Target, a response regulator from Hyphomicrobiales (possibly a single domain of it): MNVRVLIVEDEFLIGLEISGQLADAGYAVVGPAPSVADALKLVSSPGCDMALLDVNLGSESSAPVAAALKARAIPFVVLSGYRERSLAGDFNGAEILGKPFRSADLLVACKRCIEGTADPR

Starting binder, a 119-residue nanobody: QVQLVESGGGLVQPGGSLRLSCAASGSSISFDIMGWYRQAPGEQRESVASMLDDGRPFYADSVKGRFTISRDNAKNTVALQMNSLKPEDTAVYYCHAVRIRRGFATNYWGQGTQVTVSS

Predicted complex (target, then binder):
Amino acid sequence: MNVRVLIVEDEFLIGLEISGQLADAGYAVVGPAPSVADALKLVSSPGCDMALLDVNLGSESSAPVAAALKARAIPFVVLSGYRERSLAGDFNGAEILGKPFRSADLLVACKRCIEGTADPR
Amino acid sequence: QVQLVESGGGLVQPGGSLRLSCAASGSSISFDIMGWYRQAPGEQRESVASMLDDGRPFYADSVKGRFTISRDNAKNTVALQMNSLKPEDTAVYYCHAVRIRRGFATNYWGQGTQVTVSS
């Protein structure tokens, strides 16, 4: 069974590009989910083995999704428009992938996330 | 087995127009998203335009105002009208479709059609 990756991203074309890149690499794609409400539904069913989580989904924060993922011990990578030293709360400790990113960097981040190779920070 | 078949590519001069067409065959599967991607040599594949089954279109900034996407859900077809073509539009254009079931997205790709914009 392919590793299931949930995409939480409100920018439609970015979500589609990520979906295609992950599918080409052999991942099963869940979503993309453009809102907290949609993402929480997908975390419950069908679920995922990891997630790619944009910090902001339009006017709302994806922090509640991060909290739900942590509660289920599901690892995730944060997608950010800028590298942030001050990511805090439910995002704390997650790997950050800066936008814009190349597909190679996305795939490295996914592999690292799934393998559970987290460096203490 | 679903197959996406593109047509309409070719060689055109700068400022010219082309219309790409894509039809899904092999089954009456409906798609949540249909659209177009392109890839130039040495570049990553990038989205050009996509359309939801409710008719909402999305365009890459580089093509806004020049390209128009349309689709016919009953026929499972999508088209891309490309006007005011520039040399940087030169690429292989791929038809793309997405079906979402139970939260899982399945991506379908065509084999691609070459568009070359050159004098």

The site combines a helical surface of the target (F12, L13, L16, E17, S19, A23, D24) with neighboring strand and loop residues (R4, A28–G31, P46). The binder meets the helical surface through all three CDRs and its framework, while CDR3 also pairs with the backbone of target V29 and G31. Numbering is sequential along each chain, without an antibody scheme.

All structures and binding effects described here are computed, and none is measured. Each design modifies the template, the best binder up to that point.

## Design 1: G103→H and F104→D

In CDR3, G103 forms a backbone hydrogen bond with target G31, and F104 rests against target R4, A28, V30 and P46. Predicted affinity decreases sharply when both are replaced. No reliable pose emerges. Placing a charge on a largely nonpolar patch may be costly, but the two effects cannot be separated.

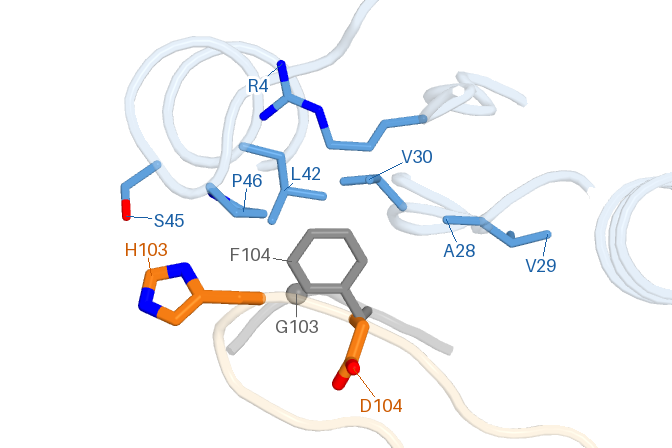
G103→H and F104→D overlaid on the template pose near target R4, V30 and P46, with old side chains gray, new ones orange and target residues blue. These views use one predicted model apiece and draw its polar contacts as dashes; the description keeps to bonds found in a majority of the models.

## Design 2: N107→S

CDR3 residue N107 hydrogen-bonds to target S19 and lies against A23. Serine is predicted to impair binding severely. The binder has no dependable placement, perhaps because the shorter side chain cannot reach both helix residues.

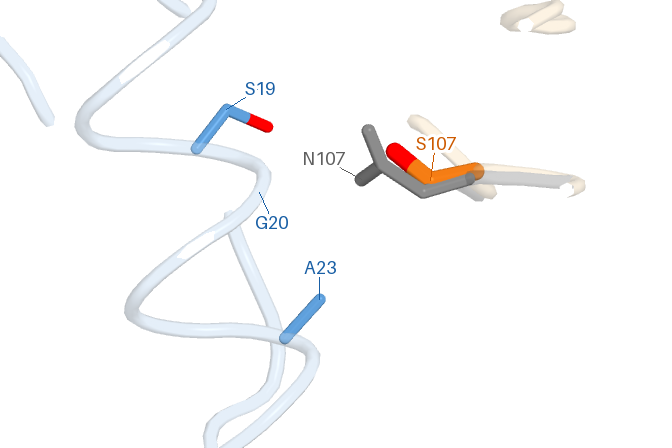
N107→S overlaid on the template pose, with target S19, G20 and A23.

## Design 3: L52→Q

L52, in CDR2, contacts the ring of target F12. With glutamine, predicted affinity decreases greatly. The pose becomes uncertain, a larger effect than this single contact readily explains.

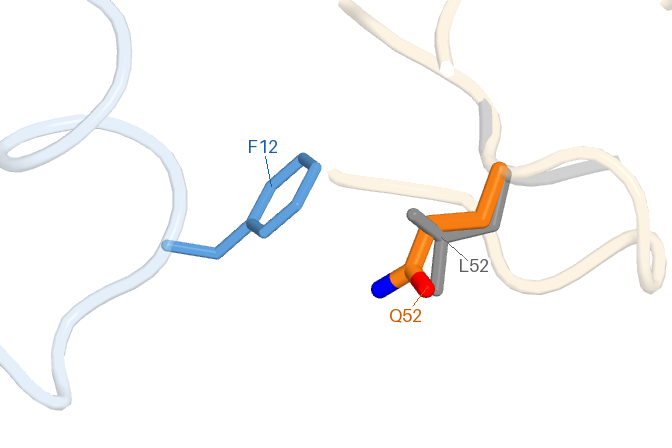
L52→Q overlaid on the template pose beside target F12.

## Design 4: R102→D

The binder's R102, in CDR3, only grazes target P46. Reversing its charge is predicted to improve binding, and R102→D enters the template. Aspartate remains just as peripheral, although binder S47 gains contact with target L13. An acid may be better suited to a loop that passes target R4, but no direct contact supports this inference.

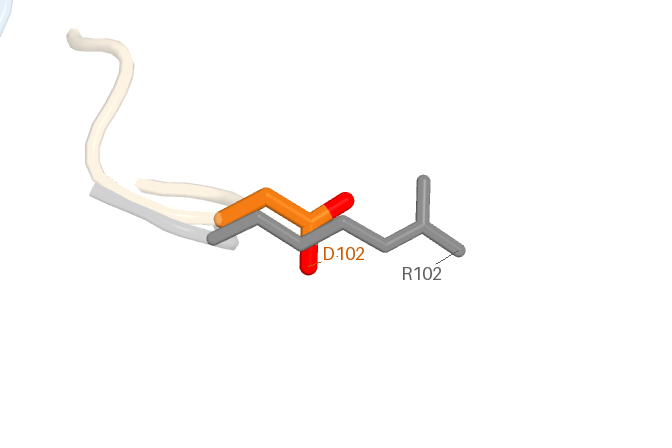
Binder R102→D, with no target residue close enough to draw.

## Design 5: F58→Y and I100→Y

F58 in CDR2 covers target F12 and L13, while I100 in CDR3 scarcely reaches target G31. Predicted affinity increases, and both tyrosines are carried forward. Y58 preserves the aromatic contacts, and Y100 now leans on target P32. A ring against proline is plausibly favorable, but neither substitution can be credited alone.

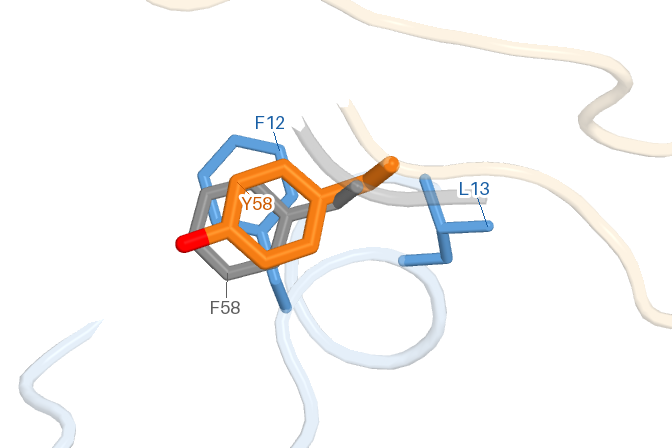
F58→Y beside target F12 and L13.

## Design 6: I33→D and F104→V

I33 in CDR1 contacts target F12 and L16, and F104 occupies the patch around target V30. Together, the substitutions are predicted to impair binding greatly. The binder adopts another pose, in which D33 forms a salt bridge with target R85 and V104 meets target R102. Weakening two hydrophobic contacts at once probably undermines the original arrangement, though their shares are unknown.

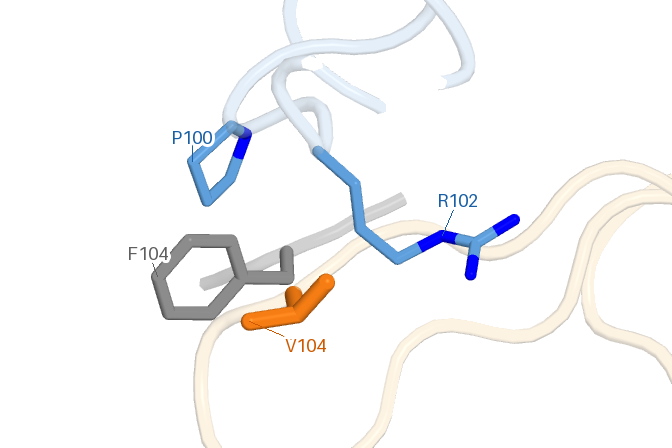
F104→V near target P100 and R102, with the template overlaid on the new pose.

## Design 7: N107→H

N107 links CDR3 to target S19 and A23. Histidine increases predicted affinity and joins the template. It keeps the S19 hydrogen bond and lies across S19, G20 and A23. Elsewhere, binder H96 gains contact with target L16, and Y100 leaves target P32. The ring probably covers more of the helix while remaining polar, consistent with the poor result for the smaller serine.

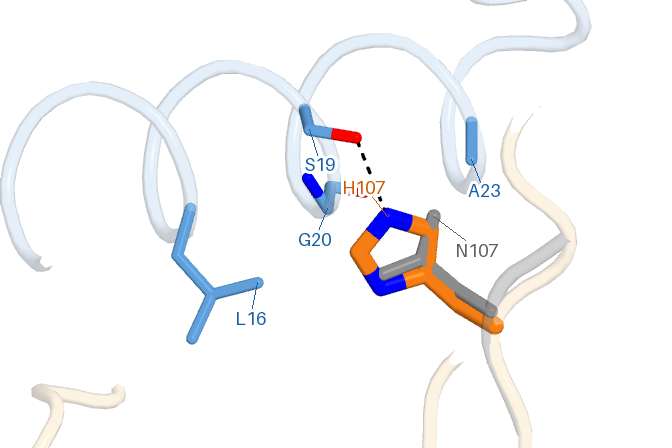
N107→H with target L16, S19, G20 and A23.

## Design 8: L52→P

Proline replaces the CDR2 leucine that touches target F12. Predicted affinity is essentially unchanged, and the template keeps leucine. P52 still contacts F12, suggesting that the loop accommodates its rigid ring.

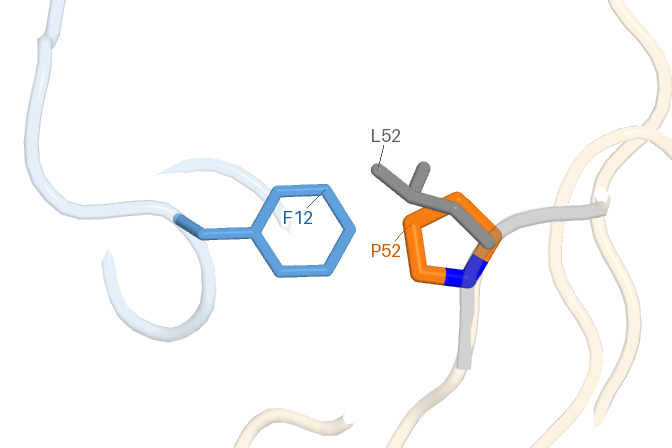
L52→P beside target F12.

## Design 9: F104→Y

This substitution adds a hydroxyl to the ring lying on target R4, A28, V30 and P46. It is predicted neither to improve nor to impair binding appreciably, so F104 stays. Tyrosine makes the same contacts, and its hydroxyl apparently adds little.

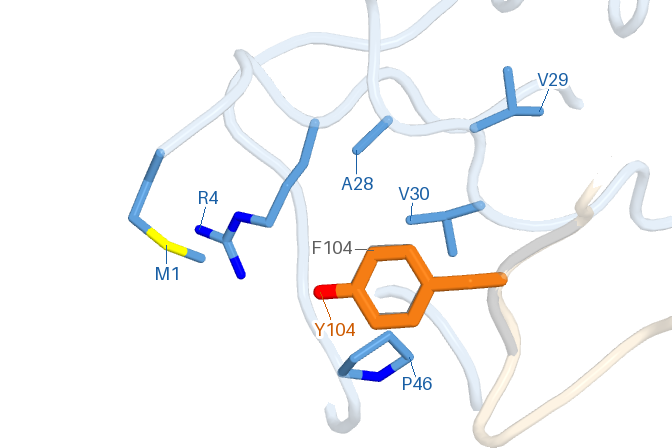
F104→Y with target R4, A28, V30 and P46.

## Design 10: L52→D

An acid takes the place of L52 next to target F12. Predicted affinity holds about level, and the substitution is not adopted. D52 has no persistent target contact, so packing here appears dispensable in this template. Glutamine was tested in an earlier template, and the contacts do not explain why it fared so differently.

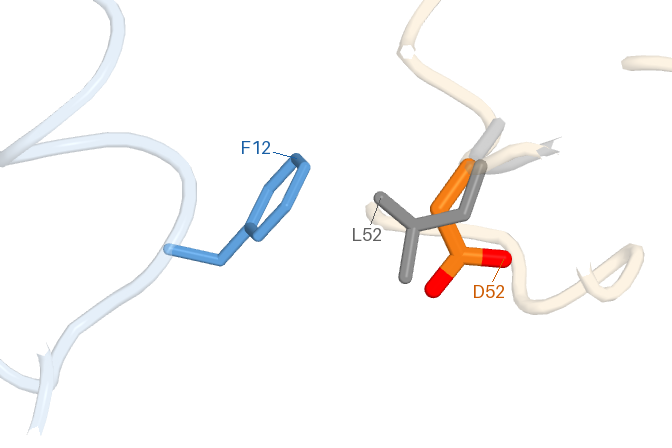
L52→D near target F12.

## Design 11: F104→W

Tryptophan enlarges the aromatic group facing target R4, A28, V30 and P46. A large decrease in predicted affinity follows. W104 touches the same residues, and Y100 even regains target P32, so the contacts do not account for the loss. The fused rings may fit poorly where phenylalanine and tyrosine sit comfortably.

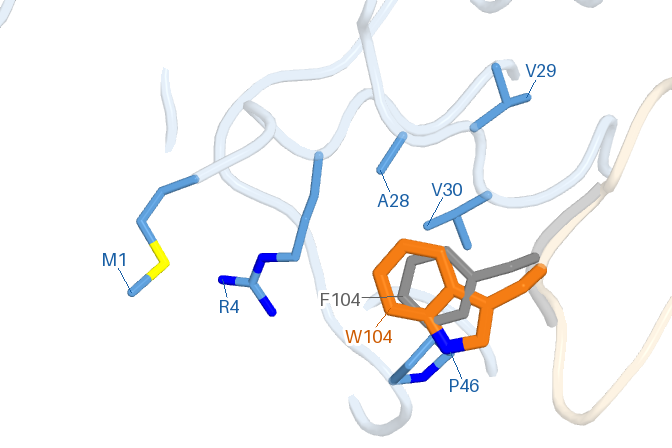
F104→W with target R4, A28, V30 and P46.

## Design 12: Y59→V

Y59 in CDR2 makes only glancing contact with target L13. Valine leaves predicted affinity much the same, and the template is retained. V59 is equally marginal, suggesting that this side chain contributes little to the interface.

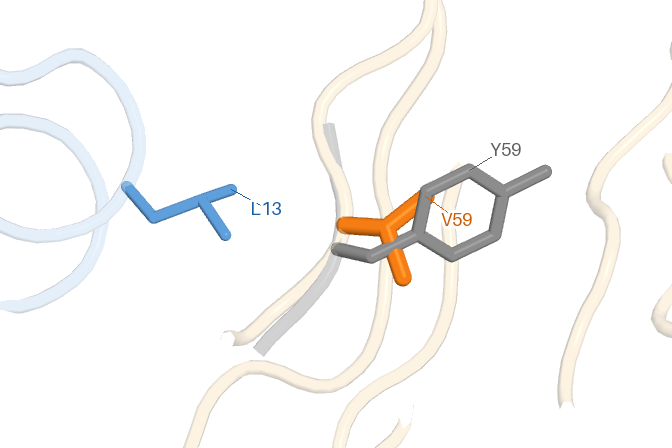
Y59→V near target L13.

## Design 13: G103→Y

G103 hydrogen-bonds to target G31 through its backbone. Adding a bulky side chain has little effect on predicted affinity, so glycine remains. Y103 trades that bond for contacts with target L42 and P46. Binder Y100 bonds to the G31 backbone and S47 contacts target L13, while A105 loses its packing against target V29. These gains and losses seem to cancel.

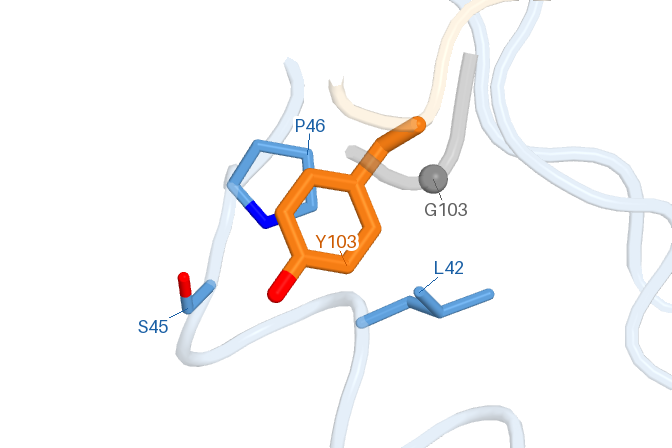
G103→Y with target L42, S45 and P46.

## Design 14: A105→Y

A105 in CDR3 sits against target V29 and hydrogen-bonds to its backbone. Tyrosine is predicted to impair binding drastically. No trustworthy pose is obtained. Where two backbones approach this closely, there is probably no room for a large ring.

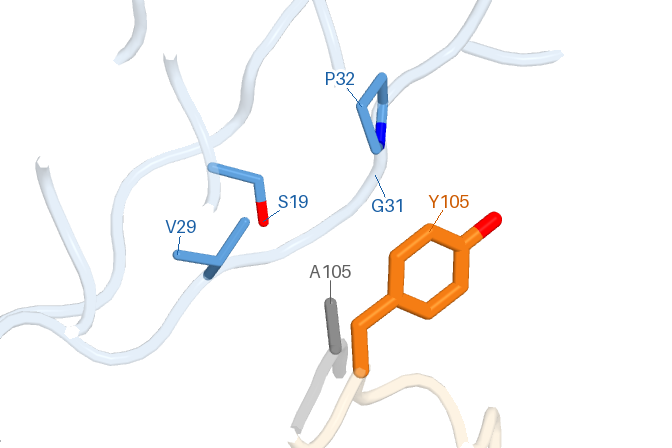
A105→Y with target S19, V29, G31 and P32.

## Design 15: Y58→V

The ring of Y58 covers target F12 and L13. Predicted affinity decreases with valine. V58 reaches both residues, but presumably buries less of their hydrophobic surface than an aromatic side chain does.

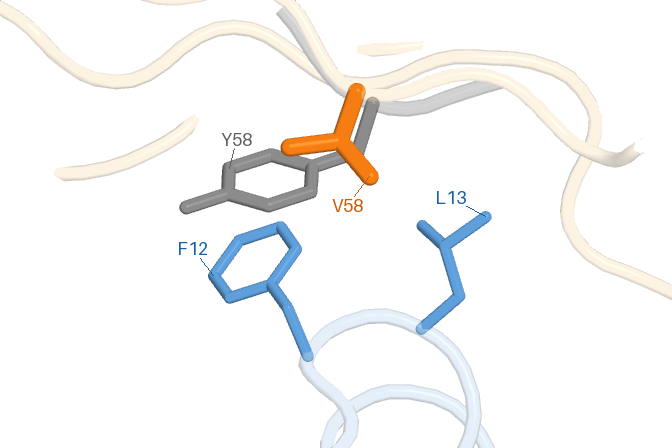
Y58→V beside target F12 and L13.

## Design 16: D102→V

Binder D102 lies at the edge of the interface, just brushing target P46. Here valine decreases predicted affinity steeply. It makes the same faint contact, which leaves the result unexplained. Since aspartate outperforms both arginine and valine, negative charge or an effect on loop shape may be responsible.

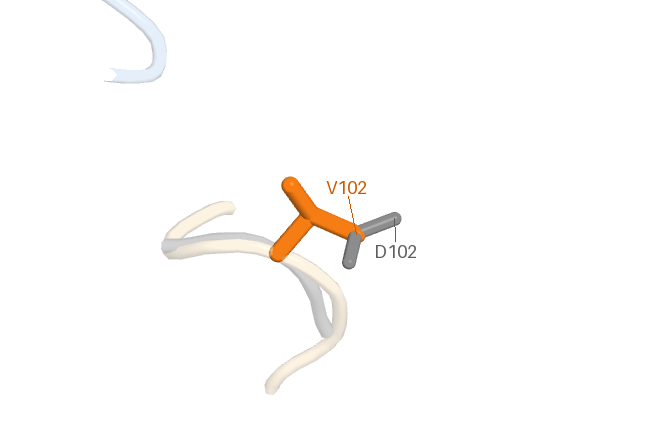
Binder D102→V, with no target residue close enough to draw.

## Overall best design and target preferences

Design 7 is the best overall, carrying F58→Y, I100→Y, R102→D and N107→H. Its interface is modelled with confidence, and its predicted affinity is far higher than that of the starting binder.

Final sequence: QVQLVESGGGLVQPGGSLRLSCAASGSSISFDIMGWYRQAPGEQRESVASMLDDGRPYYADSVKGRFTISRDNAKNTVALQMNSLKPEDTAVYYCHAVRYRDGFATHYWGQGTQVTVSS

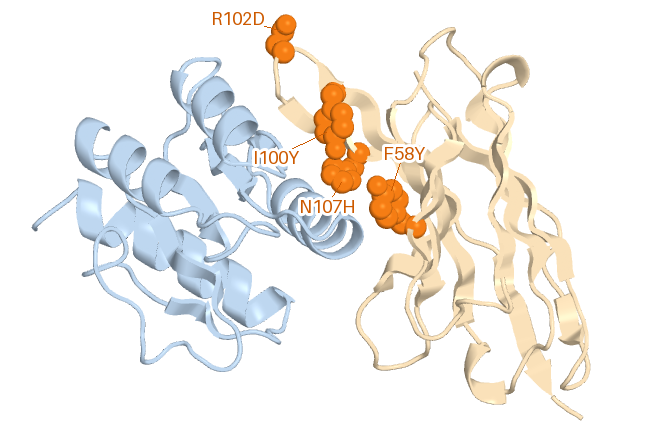
The final complex, with the target pale blue, the binder pale orange and side chains that differ from the start shown as orange spheres.

The predictions favor a CDR3 that lies closely along target V29–G31. This calls for a small residue such as alanine at binder position 105, and phenylalanine or tyrosine at 104 on the R4/A28/V30/P46 patch. Histidine is preferred at 107, where it both hydrogen-bonds to and covers the target helix. Aspartate is favored at 102 despite minimal contact.

Over target F12, L13 and L16, the models favor an aromatic residue at binder position 58 and retain I33, which is replaced only in a paired substitution. Framework contacts are present in both the starting and final designs but remain untested: Y37 and S47 with target E17, R45 with target D24, and Q44 with target R102 and S103.

Binder position 59 tolerates valine, 103 tolerates tyrosine, and 52 accepts proline or aspartate, all without predicted gain. The predictions argue against bulk at 105, tryptophan at 104, serine at 107, valine at 58 or 102, and glutamine at 52, as well as both paired substitutions that remove the ring at 104.